A protein surface that mixes exposed hydrophobic side chains with polar strands and loops poses a double problem: a binder has to cover the greasy patches while providing a partner for each polar group it buries. The target here, a DUF4252 domain-containing protein from Apibacter adventoris, offered such a surface to a 121-residue nanobody. All structures and outcomes below came from computation, and none was measured in the laboratory.

Target sequence: MNRKCLLLTLFLLGFIISGYSQDKLFDKFAHKNEVTSISVSKFLLKMIPDFDKQGIYISKVSDKIESAQMLYTSDKSLAKRMKKQTNKYATNKDYEAVFNRTHDTFSPSTFIKKDPDNKQYIDQTILFFDKGNHFFLIRIDGDNLTLEDVKNLLNK

Starting nanobody: QVQLQESGGGLVQPGGSLRLSCAASGRTVRIQAMSWFRQAPGKEREFVATAFGNGGLTFYADSVQGRFTVSRDNAKNTVYLQMNSLKPEDTAVYYCAIDANYSSGKQFDYWGQGTQVTVSS

Predicted starting complex, target first:
Amino acid sequence: MNRKCLLLTLFLLGFIISGYSQDKLFDKFAHKNEVTSISVSKFLLKMIPDFDKQGIYISKVSDKIESAQMLYTSDKSLAKRMKKQTNKYATNKDYEAVFNRTHDTFSPSTFIKKDPDNKQYIDQTILFFDKGNHFFLIRIDGDNLTLEDVKNLLNK
Amino acid sequence: QVQLQESGGGLVQPGGSLRLSCAASGRTVRIQAMSWFRQAPGKEREFVATAFGNGGLTFYADSVQGRFTVSRDNAKNTVYLQMNSLKPEDTAVYYCAIDANYSSGKQFDYWGQGTQVTVSS
């Protein structure tokens, strides 16, 4: 491999590794004025244990979360579009639905993508959650996260 | 790029009130969250309160819930912490922090230098 090809290969790998995580679903909504977008590092998850009060029990699995992104809106019509697009995106990208008996009788609000090399673990969880007039679309990027861990996010 | 200036700290008796403020200046396009943290001598820094977005969504540490109120003046890029019913255990240096980059993956990009709050008889 010549030096020009090696440098181009390393540049492309660096570009991919440097966090051009192309989550088109989240990017579509993150730029809207009605949407607040919060990127949550592993460090911050340990410093703000209060997500549990919003019904997302991140504290139960915080040691297994590499990163998270939360989109928030109080706009009901936008939130309906976000949920519809989430369901469409998850179906098109081969996510698996995780049904929560309390909320999911008709439309799932939690989706997982398993580690392709070790299917007992989950690389990513996407969830749509509402509490009152507050609507959340959350992506959690995990390290050795299990299905039980995902269920614990959703239960007290 | 962004400077944070905290004010409003001081000495107050138990049961008293203080209002902290923190103004963000510099080249920010959009501030996603404005937060307060505190650190008492010999302890790790702990979360106090945060205001997300335009300030409609707020979070509080259990130890301050019901006594402290966080708010934002978005026109001034300023966050406030109204501290009521102060207790000696609220004694700490209070830090302001903001998250200005939603796409960077970095949380709380900028921190202030802190302001001392002392609650004692």

Residues are numbered sequentially along each chain, not by an antibody convention. In the starting model, the binder's Phe37, Phe47 and Phe108 covered a helical patch made of target Leu44, Met47 and Ile48. Its CDR1 loop made hydrogen bonds near target Ser37, CDR2 rested on several aromatic rings, and framework Asp62 formed a salt bridge with target Lys53. Each variant carried several replacements in the binder and was compared with the parent sequence, the best design up to that point.

With F52L+N54M+Q107Y, predicted affinity rose. The pose shifted, and CDR3 position 107 moved from target Ser41 and Leu44 to Ser37 and Ser39, where tyrosine could both pack and hydrogen-bond to Ser37. In CDR2, Leu52 kept the contact with target Ile38 but gave up Met70, and Met54, like the asparagine before it, found no regular partner. The tyrosine was a plausible contributor, although it was not tested alone. This variant became the parent sequence.

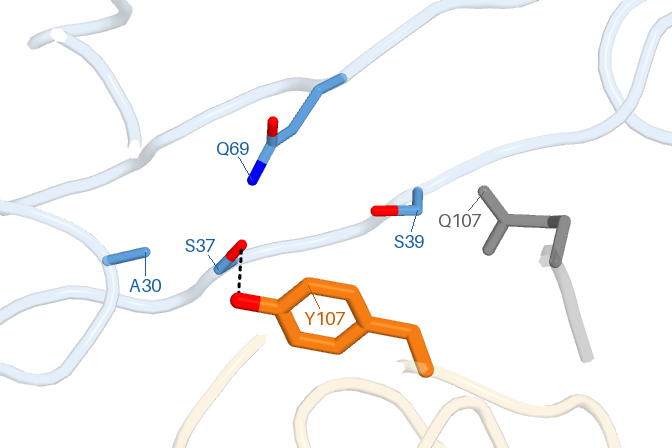
Q107Y near target Ser37 and Ser39, with the old binder overlaid on the new pose; in the close-ups, old side chains are gray, new ones orange and target residues blue. These views use one predicted model apiece and draw its polar contacts as dashes; only those that persist from model to model count as bonds in the text.

Q32N+K106E+Y107E came out behind in the prediction. In a shifted pose, Asn32 of CDR1 still bonded to the backbone of target Ser37, and Glu106, replacing an unengaged lysine, only grazed target Ser39. Glu107 lost the tyrosine's contacts with both serines, perhaps because a carboxylate is costly to bury and offers no flat face for packing.

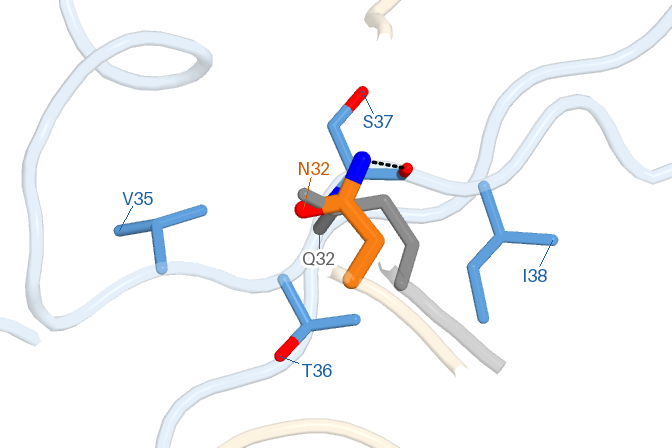
Q32N beside target Thr36, Ser37 and Ile38.

The CDR2 variant G53T+G56M+F59W was far inferior by the score and gave no reliable model of the complex. In the parent sequence, Phe59 had packed against target Asp50, Phe51 and Gln54, while the two glycines made little or no contact. Every replacement added bulk, so crowding or a distorted loop was a possible cause.

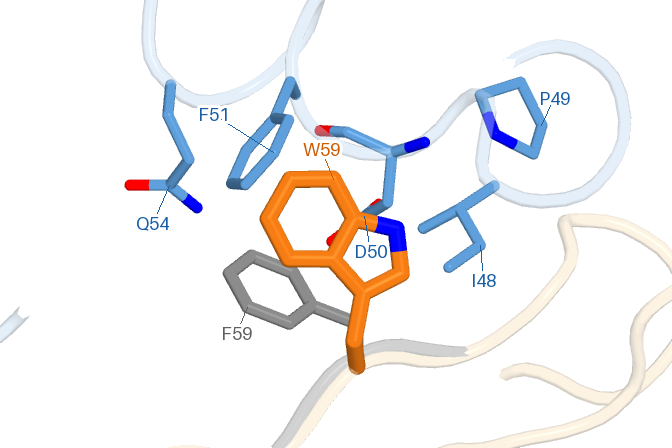
F59W placed on the parent pose, near target Asp50, Phe51 and Gln54.

Predicted affinity fell sharply for L52F+G53A+K106E, which could not be placed on the target with confidence. Binder Leu52 had touched target Ile38, Gly53 had just reached target Thr36, and Lys106 had been free. These modest contacts did not explain the loss.

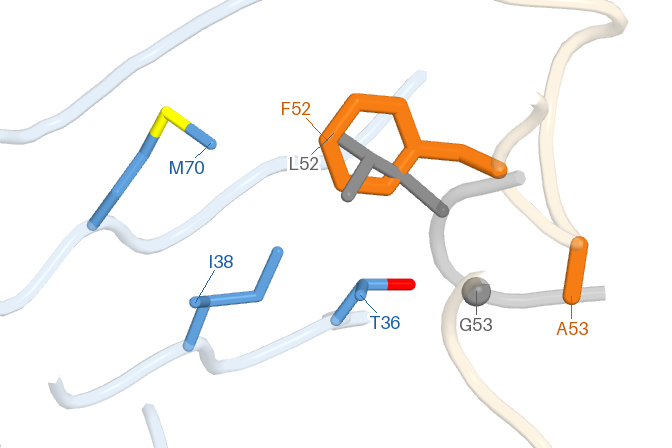
L52F and G53A with target Thr36, Ile38 and Met70.

L52R+G56N+K106L also finished far behind in the prediction, without a dependable pose. Of the three original residues, only Leu52 had a steady partner, target Ile38. A charged guanidinium group would probably be poorly accommodated beside that hydrocarbon side chain.

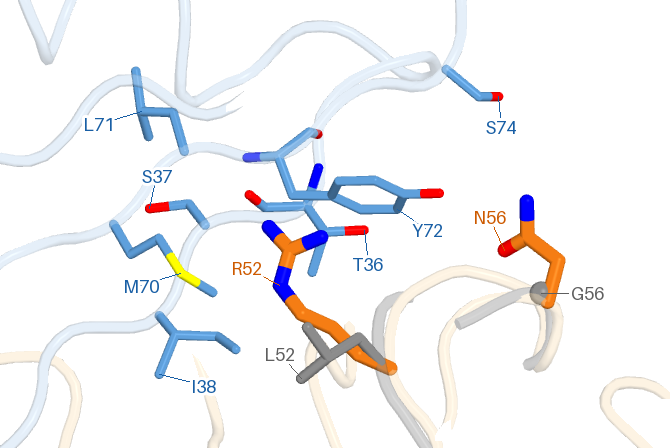
L52R and G56N placed on the parent pose, near target Ile38, Met70 and Tyr72.

For R30L+A33M+F108L, the fall in predicted affinity was large and the binding mode uncertain. Arg30 of CDR1 had hydrogen-bonded to the backbone of target His31, Lys32 and Val35, which a leucine side chain cannot do. Methionine may also have been too long for the space where binder Ala33 met target Ile38. Phe108 had no persistent contact in this parent.

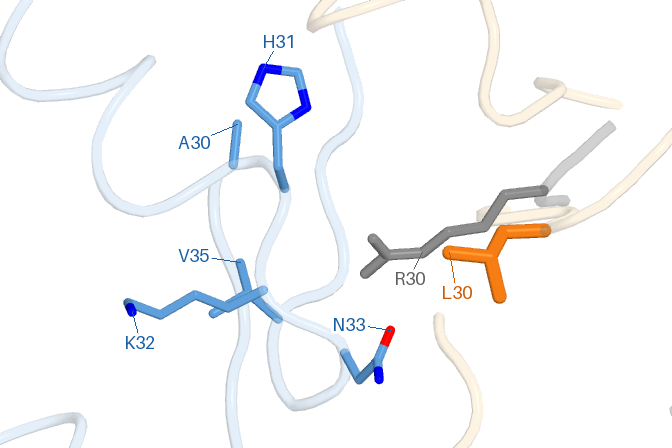
R30L placed on the parent pose, beside target His31, Lys32 and Val35.

G53Q+L57I+K106N proved greatly inferior by the score, again with no trustworthy pose. Leu57 of CDR2 had lain against target Tyr72, His134 and Phe136. Isoleucine is similarly hydrophobic but branches nearer the backbone and might fit those rings differently. Alternatively, glutamine may have crowded target Thr36; Lys106 had no contact to lose.

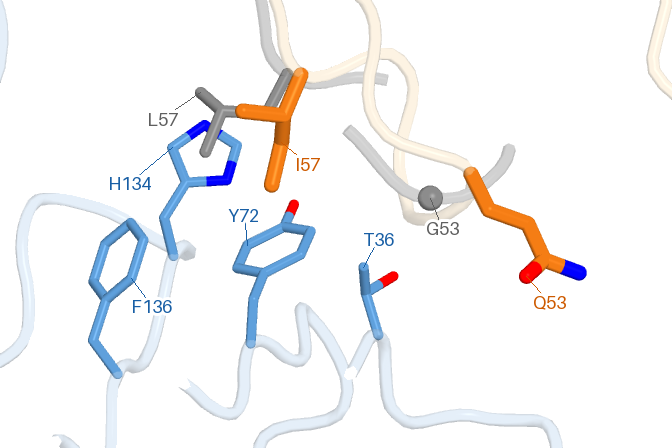
L57I and G53Q placed on the parent pose, with target Thr36, Tyr72, His134 and Phe136.

Q32S+D99M+K106W lowered predicted affinity and left the pose unresolved. Binder Gln32 and Asp99 had bonded to the backbone of target Ser37 and Ser39, respectively, and Asp99 had also touched target Ile38. Short serine and nonpolar methionine were unlikely to reproduce those bonds, while tryptophan added bulk at a previously unengaged position.

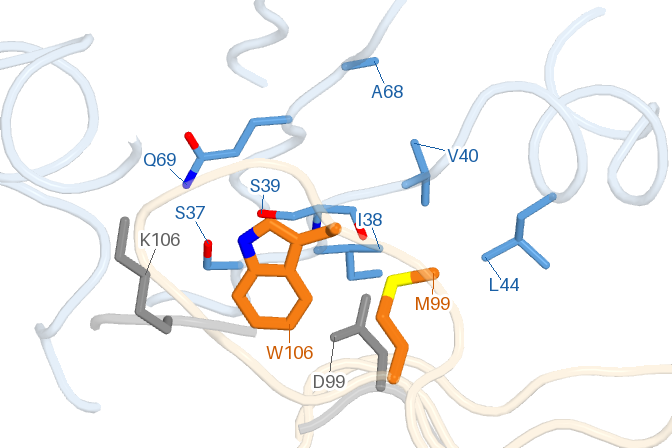
K106W and D99M placed on the parent pose, near target Ile38, Ser39 and Val40.

D99W+D109F came out far ahead in the prediction. Trp99 gave up the aspartate's bond to target Ser39 but spread across target Ile38, Val40, Leu44, Met47 and Ile48. Where Asp109 had only brushed target Leu44, Phe109 packed against Leu44 and Met47 and paired its backbone with that of target Ile16. Exchanging two carboxylates for aromatic rings probably suited this hydrophobic patch, and the broad indole may have filled it in a way that the earlier methionine could not.

The pose shifted as well. Framework Phe47 left target Met47 and Ile48, while CDR3 now ran along target Gly14 to Ser21, with backbone bonds from binder Gly105 and Tyr107. Both replacements were carried into the new parent sequence.

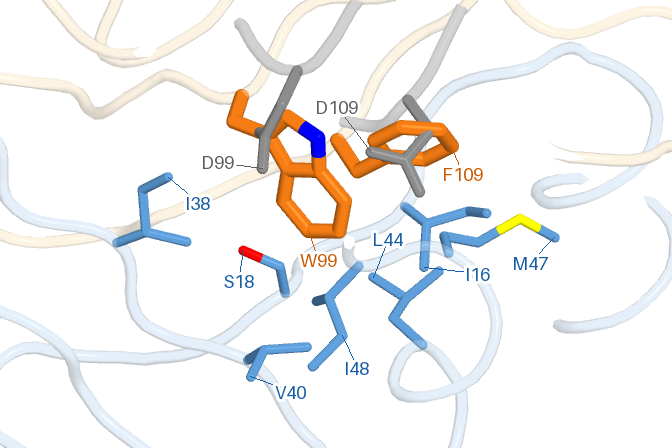
D99W and D109F among target Ile16, Ile38, Val40, Leu44, Met47 and Ile48.

With Q32K+K106R+Y107I, predicted affinity dropped steeply. Tyr107 had packed between target Gly19 to Ser21 and Ser37 to Ser39, making several hydrogen bonds; Ile107 retained only a backbone bond to target Ser18. Arg106 lost the lysine's contact with target Tyr20. In the altered pose, binder Lys32 bonded to target Asn33, Val35 and Thr36 instead of Ser37, and binder Arg30 lost backbone partners. The damage was thus spread over both CDR1 and CDR3.

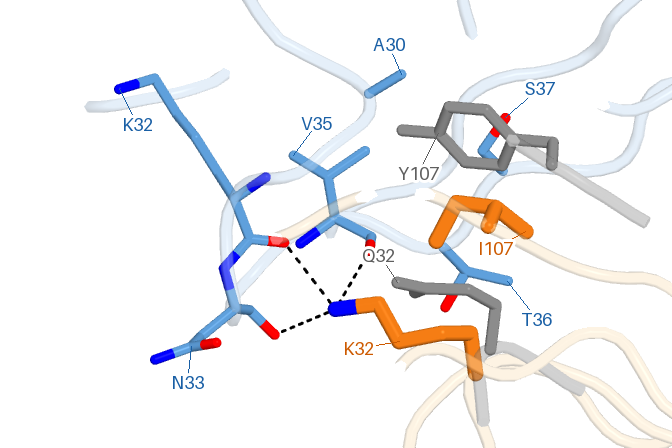
Y107I and Q32K, with the old binder overlaid on the new pose and target Asn33, Val35, Thr36 and Ser37 drawn.

L57R+Y102R+G105R trailed far behind in the prediction and had no well-defined pose. Three positive charges replaced a leucine that sat among target Tyr72, His134 and Phe136, a tyrosine that skimmed target Phe15, and a glycine paired with the backbone of target Ser21. Poorer packing at 57 or crowding at 105 could each have contributed.

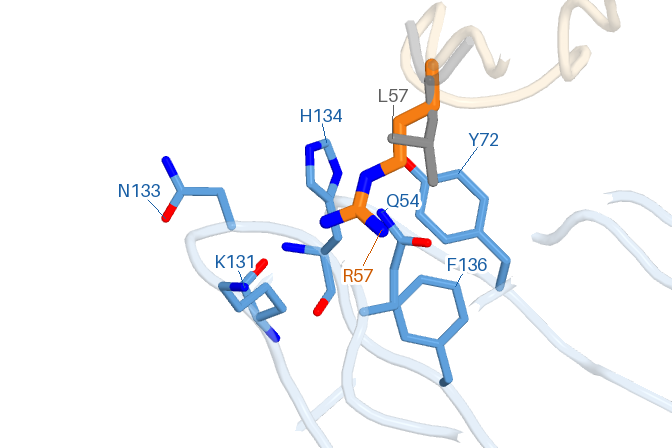
L57R placed on the parent pose, near target Tyr72, His134 and Phe136.

F59R+F108L+Y110W was likewise much inferior by the score, and its placement was uncertain. All three original rings had been engaged: Phe59 with target Pro49, Phe51 and Gln54, Phe108 with target Phe15 and Ile17, and Tyr110 with target Gly14 and Phe15. Changing their charge or shape together probably disturbed packing in two separate regions.

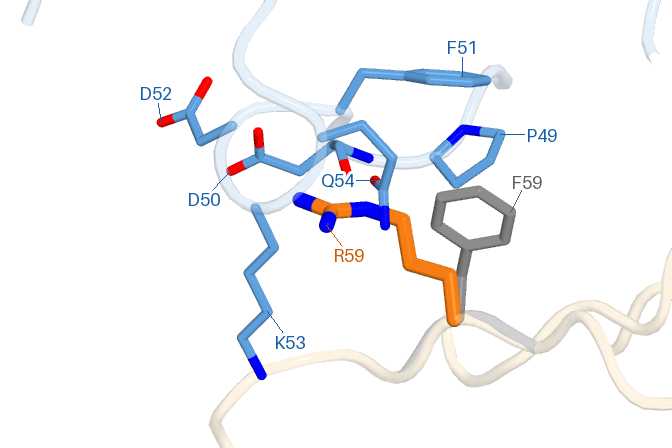
F59R placed on the parent pose, beside target Pro49, Phe51 and Gln54.

A large fall in predicted affinity followed L57T+K106H+F109Y, for which no convincing complex emerged. Threonine offered less hydrophobic surface to the target rings around binder position 57, and histidine replaced the lysine lying on target Tyr20. The hydroxyl added at 109 might have lacked a partner beside target Leu44 and Met47.

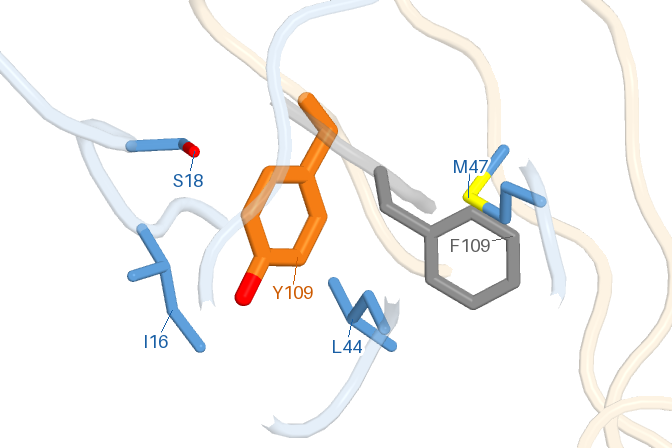
F109Y with target Ile16, Ser18, Leu44 and Met47.

R30P+Y107F+F108V came out far behind in the prediction. Pro30 lost all of the arginine's bonds to the target backbone. Phe107 still packed along target Gly19 to Ser21 but, lacking a hydroxyl, no longer bonded to target Ser37, and its backbone bonds to Ser18 also disappeared. Val108 touched target Ile16 and Ser18 instead of Phe15 and Ile17, while the backbone of binder Phe109 switched from target Ile16 to Ile17, suggesting that CDR3 had slipped along the strand. New bonds from binder Asn101 to target Ser37 evidently did not compensate.

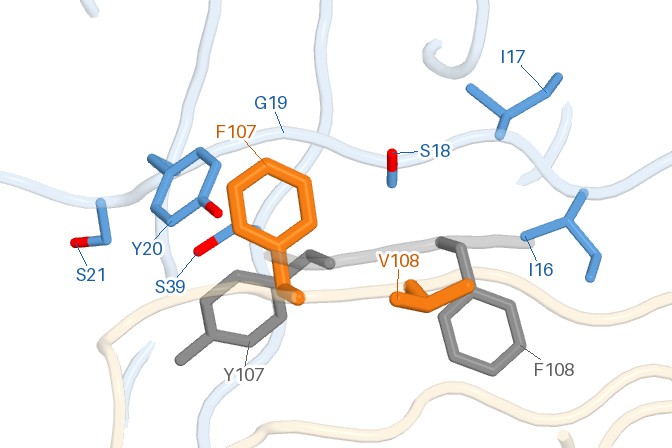
Y107F and F108V along target Ile16 to Ser21, with Ser39 nearby.

L52F+Y102S+Y110K left predicted affinity essentially unchanged. Phe52 kept the leucine's contacts with target Thr36 and Met70 and exchanged Tyr72 for Ile38 and Phe51. Ser102 lost a marginal contact with target Phe15, whereas Lys110 still packed on that residue, though no longer on Gly14. These positions appeared tolerant, unless gains and losses cancelled. The parent sequence was retained.

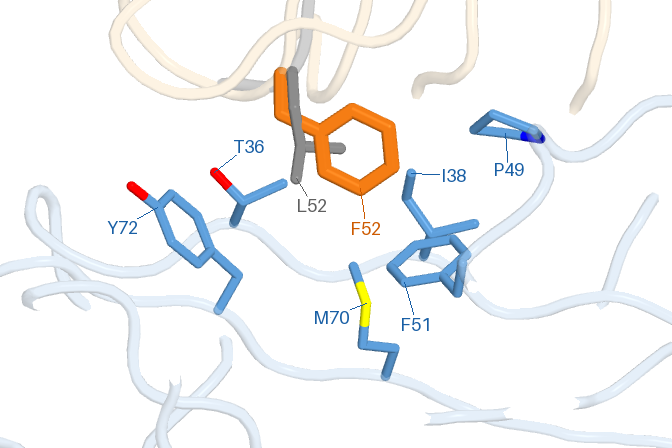
L52F among target Thr36, Ile38, Phe51, Met70 and Tyr72.

G53A+N101S+Y102D was superior by the score. The replaced residues themselves did little: Ala53, like glycine, only grazed target Thr36, and neither Ser101 nor Asp102 held a contact. However, neighboring binder Met54 now packed on target Glu34 and Val35 and made a backbone bond to Thr36, although binder Arg30 and Gln32 shed some contacts. Alanine may have steadied CDR2 in this setting, but it had also appeared in a poorly ranked variant of an earlier parent and was never isolated. All three replacements entered the parent sequence.

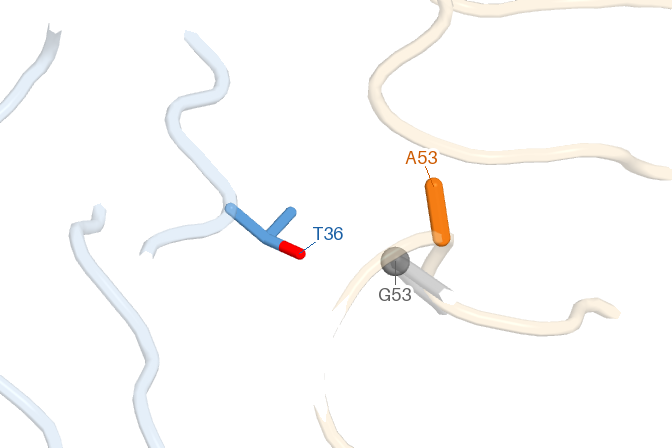
G53A beside target Thr36.

Predicted affinity fell with Q32E+M54N+Y107Q. Glu32 preserved the glutamine's contacts with target Ser37, and Asn54 traded some of the methionine's packing for hydrogen bonds to target Asn33, Val35 and Thr36. Gln107 kept the backbone pairing with target Ser18 and Gly19, but lost the ring's packing on Gly19 to Ser21 and its bond to target Gln69. New polar contacts apparently did not repay the lost packing.

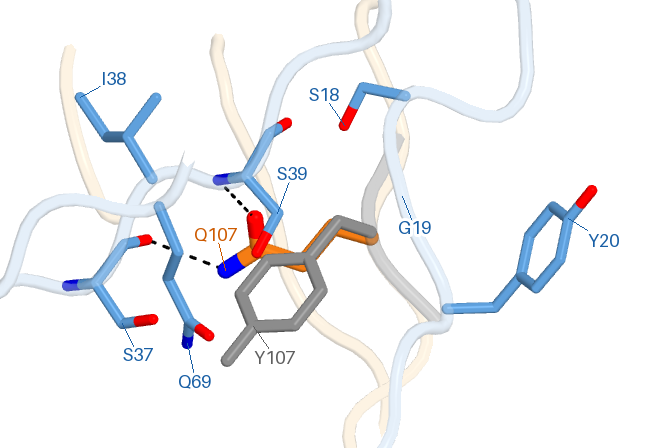
Y107Q near target Ser18, Gly19, Tyr20, Ser37, Ser39 and Gln69.

The best design was therefore the one carrying F52L+G53A+N54M+D99W+N101S+Y102D+Q107Y+D109F. Its predicted affinity was far above that of the starting nanobody, and its interface was modelled with confidence.

Final nanobody: QVQLQESGGGLVQPGGSLRLSCAASGRTVRIQAMSWFRQAPGKEREFVATALAMGGLTFYADSVQGRFTVSRDNAKNTVYLQMNSLKPEDTAVYYCAIWASDSSGKYFFYWGQGTQVTVSS

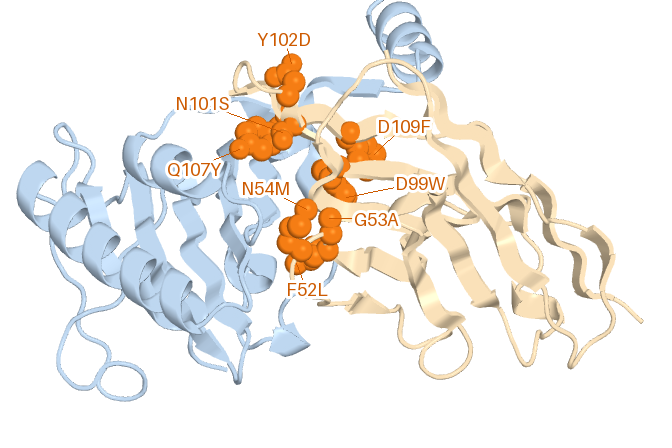
The final complex, with the target pale blue, the binder pale orange and the side chains that differ from the start as orange spheres.

Taken together, the predictions favored an aromatic CDR3. Tryptophan at binder position 99 and phenylalanine at 109 covered the hydrophobic patch around target Leu44 and Met47. Tyrosine at 107 supplied both a ring and a hydroxyl between two target strands, and Phe108 lay on target Ile17. Backbone pairing with the target, from Gly14 to Ser21, extended this surface and involved binder Gly105, Tyr107, Phe109 and Trp111.

Around that core, the models favored hydrogen-bonding side chains at binder positions 30 and 32, facing the target backbone. In CDR2 they favored leucine or phenylalanine at 52, a small residue at 53, methionine at 54, leucine at 57 and phenylalanine at 59, with framework Asp62 opposite target Lys53. The predictions argued against charges on the hydrophobic patches, arginine at 52, 57 or 59, smaller aliphatic residues at 108, and any of the tested substitutes for Tyr107. Because replacements were always made in groups, each of these preferences remained an inference.